# Mutating a minibinder against an ATP synthase delta/epsilon domain

The target was an ATP synthase F1 complex delta/epsilon subunit N-terminal domain-containing protein from the unclassified Microgenomates group.

Target sequence: MIDSKPLSVTILNSESLVATQMATSVTSYNHLGIFDILPRHENFISIIQKQIIIHGVDGKDTAYDINKGVLKVSDDKVDIYLETVTKTATY

Starting 74-residue minibinder: SKKEKALRILFIYLLFMLVEEMEKVGIHLNDKQIDELFKELSEIVEKNANTDNKEKIAEKVKELFEKFKKKVEQ

The predicted pose of the binder on its target:
């Protein structure tokens, strides 16, 4: 199988573009646990937590420790939006 | 710019609210619905960029949530 197109990964927070990178896969966590996004993944949107690991096309892994984010997958693009507000809530 | 940053802060905040509610009720969007959600949320943010009325913005996001809930049920 030669059809391994890379993923285009973009990570944003409220302040800036955190990362833009080509990846063979992305690993993160949601309420069901750890999961991987590979090329040709069906379209998907989820709240993510704990960590994002980008498995780069160069073979290097880049990890981001996060509190909460939204991950969107569409057409081999992985767009990740990070929450800048802490989990602390007041009434 | 400062305006673009403020819009991004508001967009991300509302996006989290919307997606968290959809996950709570088990709503799953298809490709077109995901694109539509992002487009419509961006429009709400842009149209309300100059307002300090958070209740008005929250009401518009509630209306958006109910719209997608109806579409998925159909």
């Amino acid at each position: 199988m030669i059809d391994s197109k890379p993923l285009s990964v973009t990570i944003l927070n409220s302040e800036s573009l955190v990362a833009t990178q080509m990846a063979t896969s992305v690993t993160s966590y949601n309420h069901l646990g750890i999961f991987d996004i590979l090329p040709r993944h069906e379209n998907f949107i989820s709240i993510i937590q704990k960590q994002i690991i980008i498995h780069g096309v160069d073979g290097k892994d880049t990890a981001y420790d996060i509190n909460k984010g939204v991950l969107k997958v569409s057409d081999d693009k992985v767009d990740i939006y990070l929450e800048t507000v802490t989990k602390t809530a007041t009434y | 710019s400062k305006k673009e940053k403020a819009l991004r802060i508001l967009f991300i905040y509302l996006l989290f609210m919307l997606v968290e509610e959809m996950e709570k009720v088990g709503i799953h969007l298809n490709d077109k619905q995901i694109d539509e959600l992002f487009k419509e949320l961006s429009e709400i943010v842009e149209k309300n960029a100059n307002t300090d009325n958070k209740e008005k913005i929250a009401e518009k996001v509630k209306e958006l949530f109910e719209k997608f809930k109806k579409k998925v049920e159909q």

The binder lay with two helices against a site formed mostly by strands. On helix 1, Lys5, Arg8, Ile9 and Ile12 met target Asn13 to Glu15. Phe11, Leu15, Phe16 and Val19 covered a patch including target Ile45, Ile47, Val70 and Tyr81, with the polar Glu20 and Glu23 beside them. Helix 2 brought Asp31, Ile34, Asp35 and Phe38 to the region around target Asn43 and Lys72.

All structures, and all judgments of whether binding rose, fell or held, were computed rather than measured. Each variant was made from, and compared with, the best design so far, called the incumbent.

## 1. Phe16Tyr

Predicted binding after Phe16Tyr improved. On helix 1, the ring kept target Lys68, Gly69 and Val70 but exchanged Tyr81, Leu82 and Glu83 for Ile47. Binder Glu20 lost its salt bridge to target Lys68, so the contacts did not readily explain the gain. This variant became the incumbent.

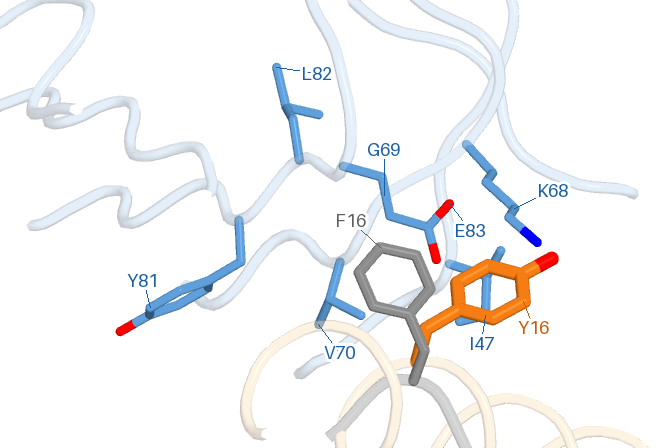
Phe16Tyr near target Ile47, Lys68, Val70 and Tyr81, with the old side chain gray, the new one orange and target residues blue. Here and below, any dashes link polar atoms that lie close in one sampled model; the description keeps to bonds found in a majority of the models.

## 2. Ile34Val

Modelled binding by the Ile34Val variant trailed that of the incumbent. Valine kept target Ile45 and Lys72 but lost Phe44, and binder Glu23 lost its hydrogen bond to target Ser46. The shorter side chain probably left this helix 2 contact underfilled. Ile34 stayed.

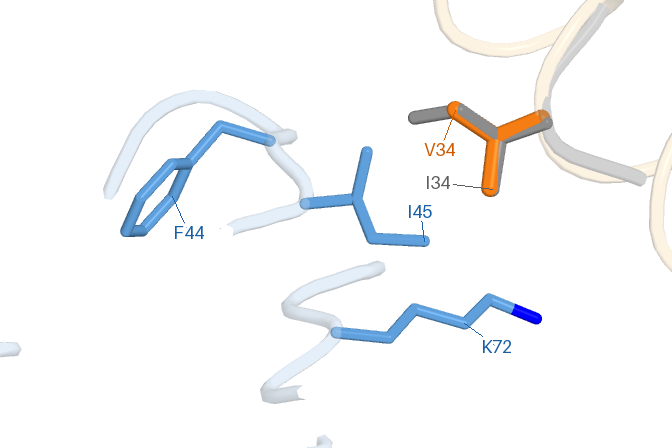
Ile34Val with target Phe44, Ile45 and Lys72.

## 3. Leu15Met and Glu23Trp

With Leu15Met and Glu23Trp in the binder, predicted affinity fell sharply, and no reliable complex emerged. Leu15 had rested on target Val70 and Tyr81, while Glu23 had hydrogen-bonded to target Ser46 and the Ile47 backbone. Tryptophan cannot accept those bonds as a carboxylate does, though either mutation could have been responsible. Neither was kept.

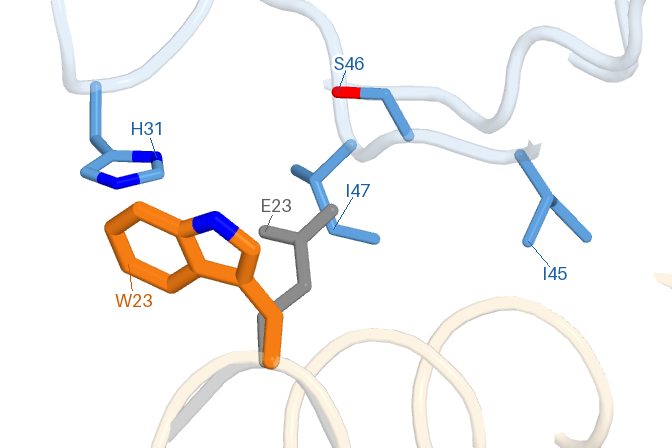
Glu23Trp, overlaid on the earlier design's pose, with target His31, Ile45, Ser46 and Ile47.

## 4. Glu23Lys and Phe38Asn

For the Glu23Lys and Phe38Asn variant, the computed interface bound far worse, with no dependable placement. Lysine reversed the charge facing target Ser46 and Ile47. On helix 2, a small polar amide replaced the ring that had covered target Ile45, Lys72 and Tyr81. Both plausibly hurt, and the pair was discarded.

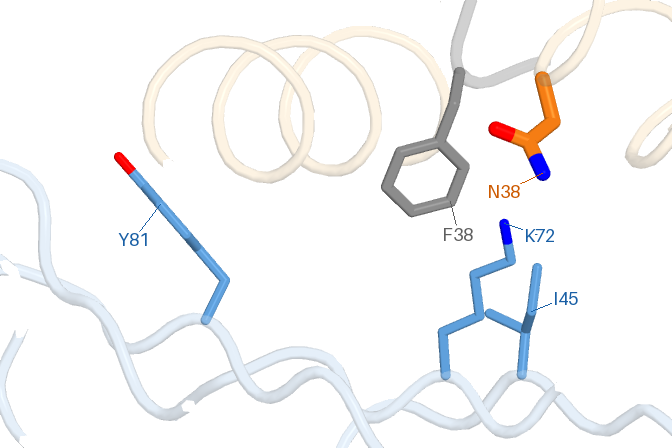
Phe38Asn with target Ile45, Lys72 and Tyr81.

## 5. Glu23Asp and Phe38Ala

Predicted binding after Glu23Asp and Phe38Ala deteriorated greatly, again leaving the binding mode uncertain. Aspartate preserved the charge but had less reach toward target Ser46, while alanine removed most of the nonpolar surface facing target Ile45 and Tyr81. Their effects could not be separated, and the incumbent stood.

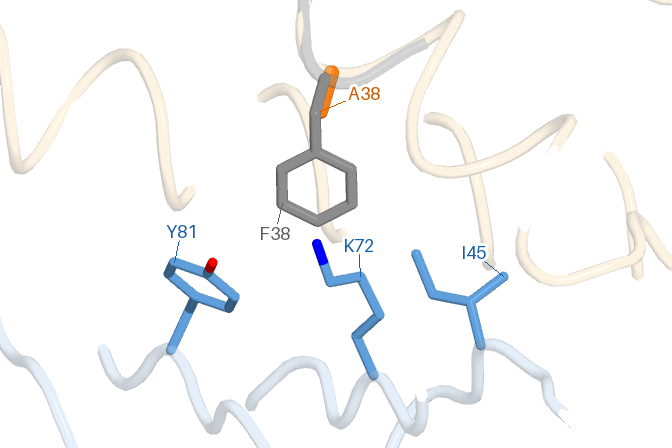
Phe38Ala, superimposed on the earlier design's pose, with target Ile45, Lys72 and Tyr81.

## 6. Tyr16Ile and His28Tyr

Modelled binding by the Tyr16Ile and His28Tyr variant surpassed that of the incumbent. Ile16 kept target Lys68, Gly69 and Val70, and traded Ile47 for Glu83. Binder Glu20 regained its salt bridge to target Lys68, and binder Val19 gained contact with target Val70, perhaps because the smaller side chain left them room. Loop residue 28 made no lasting target contact before or after, though an indirect contribution remained possible. Both mutations were carried forward.

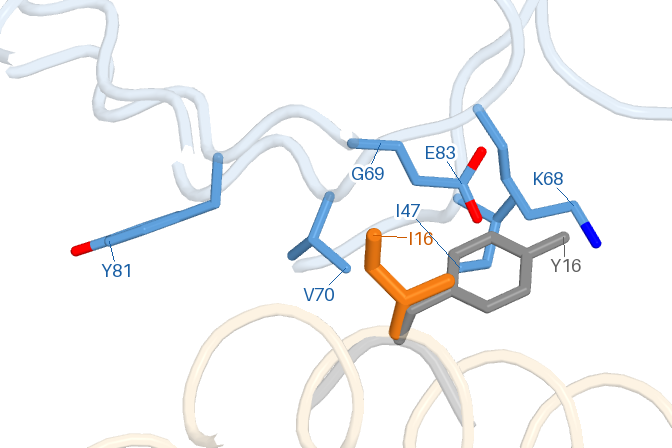
Tyr16Ile with target Ile47, Lys68, Gly69, Val70, Tyr81 and Glu83.

## 7. Phe38Trp

Introducing Phe38Trp lowered the expected affinity. Tryptophan retained target Ile45, Lys72 and Tyr81 and even added a hydrogen bond to Tyr81. The contacts alone did not account for the decline, though the larger ring may have fitted less comfortably. Phe38 stayed.

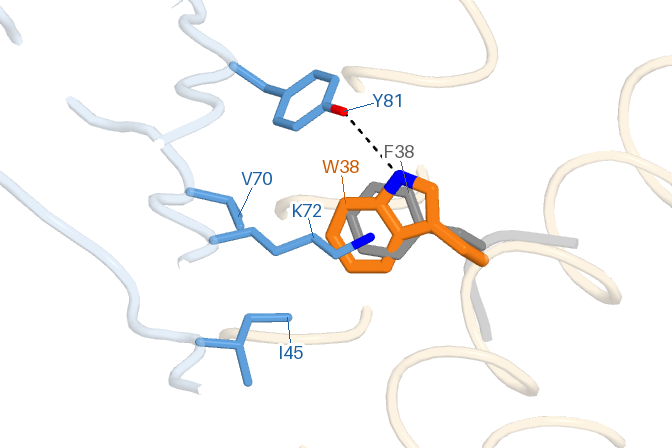
Phe38Trp with target Ile45, Val70, Lys72 and Tyr81.

## 8. Leu15Phe and Glu20Gln

For the Leu15Phe and Glu20Gln variant, the predicted interface bound much worse. Phe15 kept target Val70 but left Tyr81 for Ile45 and Ile47, and neutral Gln20 only grazed target Lys68, its former salt-bridge partner. The binder shifted, breaking the Lys5 and Arg8 bonds to target Glu15 and the Phe11 contact with target Tyr81. Added bulk, lost charge or both may have unseated helix 1. Neither mutation was retained.

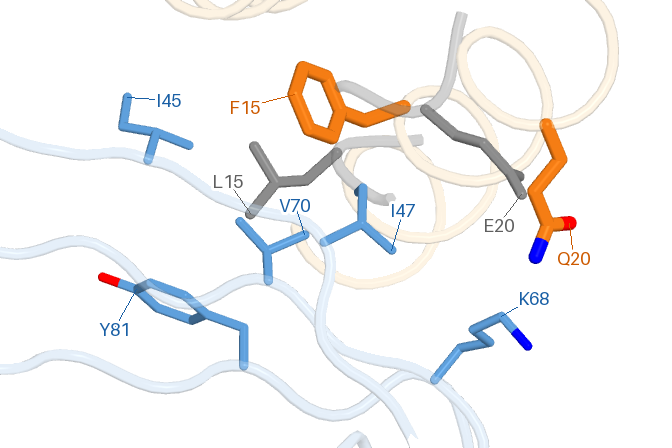
Leu15Phe and Glu20Gln with target Ile45, Ile47, Lys68, Val70 and Tyr81.

## 9. Arg8Trp and Asp31Glu

Computed binding after Arg8Trp and Asp31Glu weakened. Arg8 had touched target Leu12 and hydrogen-bonded to the Ser14 and Glu15 backbone, whereas tryptophan merely brushed Ser14. Binder Phe11 also lost target Tyr81. On helix 2, Glu31 preserved the bond to target Asn43 but brought its negative charge near target Asp75. Lost bonds and repulsion were both plausible costs, and the pair was dropped.

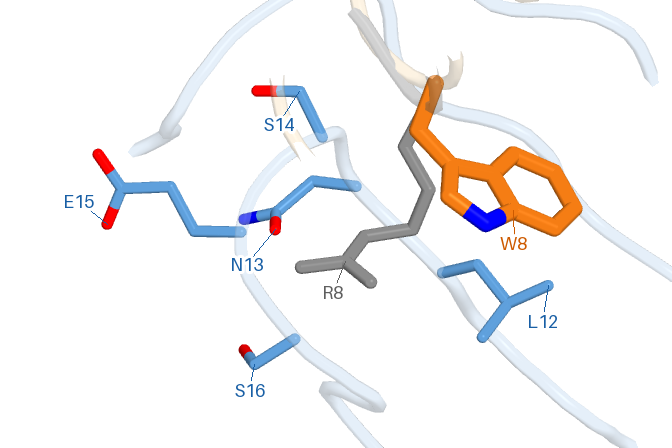
Arg8Trp with target Leu12 through Ser16.

## 10. Glu20Asp and Ile34Lys

Predicted binding by the Glu20Asp and Ile34Lys variant fell far behind the incumbent's, without a credible docked arrangement. The shorter aspartate may have struggled to reach target Lys68. Lysine put a positive charge where Ile34 had nestled against target Phe44, Ile45 and the likewise positive Lys72. The incumbent was unchanged.

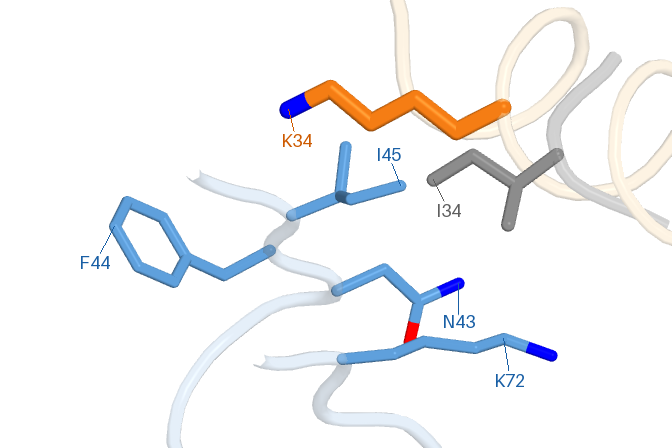
Ile34Lys with target Asn43, Phe44, Ile45 and Lys72.

## 11. Lys5Asp and Glu23Lys

Putting Lys5Asp and Glu23Lys into the binder cut modelled affinity steeply. Asp5 lost the salt bridge to target Glu15 and hardly met the surface. Lys23 hydrogen-bonded to the target Ile45 backbone in place of Ser46 and Ile47. The charge reversals appeared to loosen both ends of helix 1, and neither was kept.

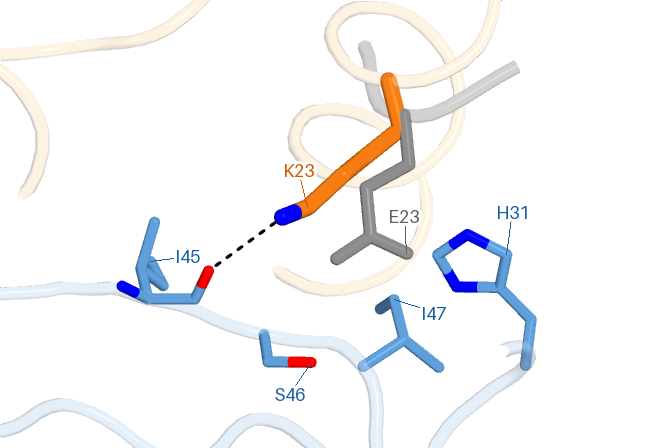
Glu23Lys with target His31, Ile45, Ser46 and Ile47.

## 12. Arg8Leu and Ile12Arg

For the Arg8Leu and Ile12Arg variant, the interface was predicted to bind far worse. Leucine could not reproduce the Arg8 hydrogen bonds to the target backbone. Ile12 had lain against target Asn13 and Tyr81; arginine reached Ser14, Tyr81, Leu82 and Glu83 and bonded to the Leu82 backbone. That wider reach may have come at the price of partly burying a charge. The pair was set aside.

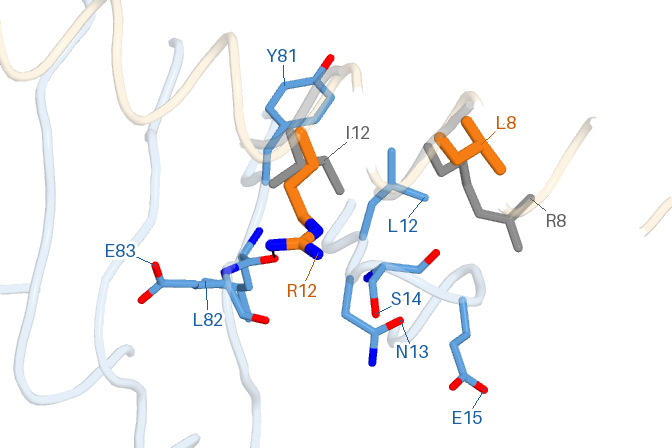
Ile12Arg and Arg8Leu with target Leu12 through Glu15 and Tyr81 through Glu83.

## 13. Arg8Ser and Glu20Asn

Expected binding after Arg8Ser and Glu20Asn deteriorated. Short Ser8 made no persistent target contact, and neutral Asn20 kept target Ile47 but lost Lys68. The binder's Lys5 salt bridge and Phe11 contact also disappeared, suggesting that the long charged side chains had helped position their neighbours. The incumbent remained.

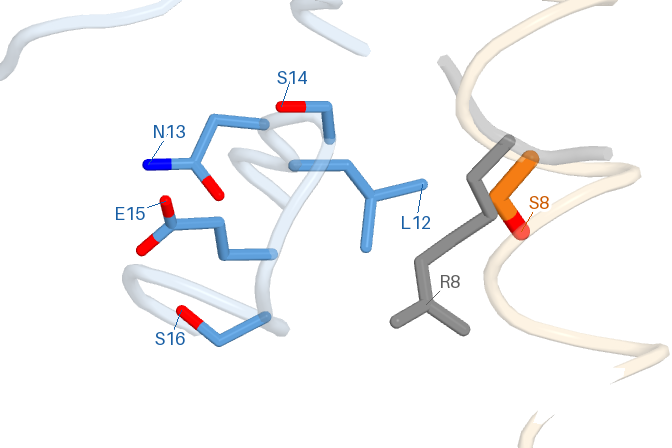
Arg8Ser with target Leu12 through Ser16.

## 14. Lys5Arg and Asn50Gly

Predicted binding by the Lys5Arg and Asn50Gly variant resembled that of the incumbent. Arginine no longer packed against target Glu15 but preserved the salt bridge, suggesting that either positive side chain could serve. Loop residue 50 had no steady role at the interface in either form. Neither mutation was adopted.

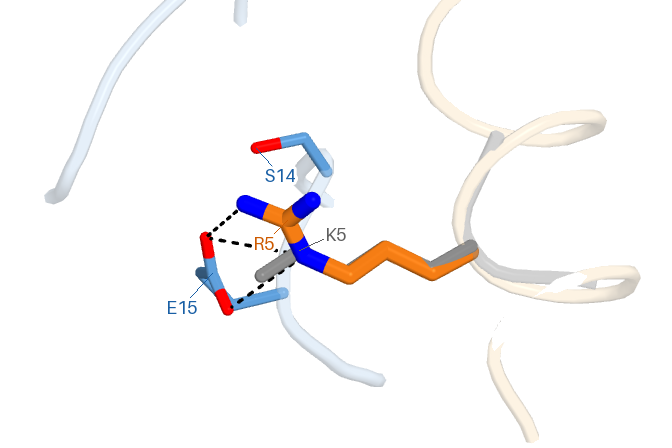
Lys5Arg with target Ser14 and Glu15.

## 15. Phe11Asn and Glu20Ser

With Phe11Asn and Glu20Ser in the binder, computed affinity dropped heavily, and the complex could not be modelled with confidence. The mutations removed the ring against target Tyr81 and the carboxylate paired with target Lys68. Small polar residues probably replaced neither function, and both were discarded.

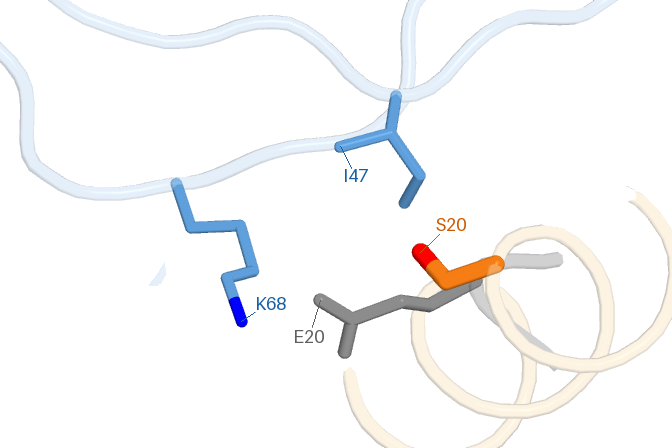
Glu20Ser, laid onto the earlier design's pose, with target Ile47 and Lys68.

## 16. Ile9Ala and Phe38Met

For the Ile9Ala and Phe38Met variant, the modelled interface bound better. Ala9 only skimmed target Ser14, where isoleucine had packed. Met38 kept target Lys72 and Tyr81 but gave up Ile45, while binder Ile12 gained target Leu82. A smaller residue at 9 and a flexible nonpolar one at 38 may have let the helices settle better, though neither was tested alone. This variant became the incumbent.

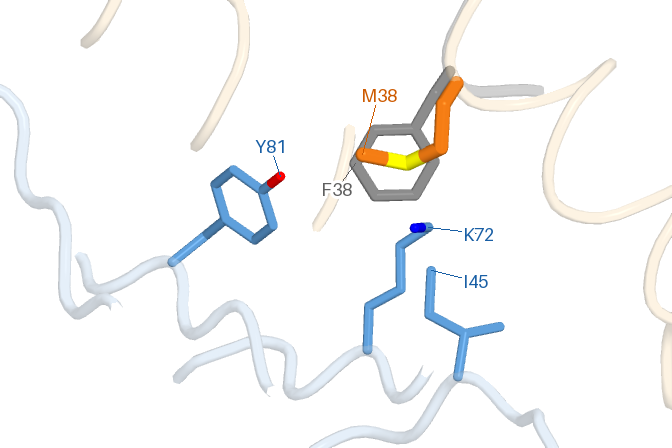
Phe38Met with target Ile45, Lys72 and Tyr81.

## 17. Val19Ala and Glu23Asp

Predicted binding after Val19Ala and Glu23Asp deteriorated severely. Val19 had touched target Ile45, Ser46, Ile47 and Val70, but alanine retained only Ile47. Asp23 hydrogen-bonded to target His31 instead of Ser46 and Ile47. Shortening these neighbours on helix 1 apparently loosened their hold on that strand. Neither mutation was kept.

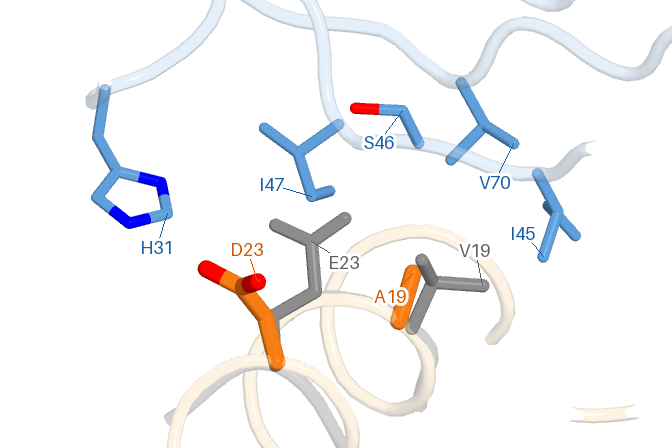
Val19Ala and Glu23Asp with target His31, Ile45, Ser46, Ile47 and Val70.

## The best design

Variant 16 was the best overall, differing from the start by Ile9Ala, Phe16Ile, His28Tyr and Phe38Met. It was predicted to bind far better than the starting design, with a confidently modelled interface.

Final sequence: SKKEKALRALFIYLLIMLVEEMEKVGIYLNDKQIDELMKELSEIVEKNANTDNKEKIAEKVKELFEKFKKKVEQ

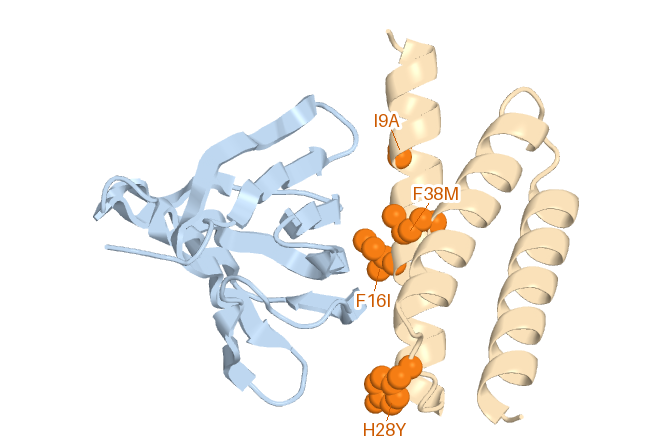
The final complex, with the target pale blue, the binder pale orange and side chains that differ from the start as orange spheres.

## What this target wants from a binder

The predictions favored a closely fitted nonpolar center. Binder Phe11, Ile12, Leu15, Ile16 and Val19 covered the patch around target Ile45, Ile47, Val70 and Tyr81. On helix 2, position 34 did better with isoleucine than valine. Position 38 suited a sizeable nonpolar residue, methionine or phenylalanine, while tryptophan fared worse despite its extra hydrogen bond.

Around that center, the predictions favored long charged side chains: lysine or arginine at 5 for target Glu15, Arg8 for the backbone at target Ser14, Glu20 for target Lys68, and Glu23 for target Ser46 and the Ile47 backbone. Asp31 bonded to target Asn43 without the approach to Asp75 seen with glutamate.

The predictions argued against shortening, neutralizing or reversing these charged residues, putting polar or charged groups at 11, 12, 34 or 38, enlarging 15, or shrinking 19. Most of that evidence came from paired mutations, so it is firmer for the overall pattern than for any one position.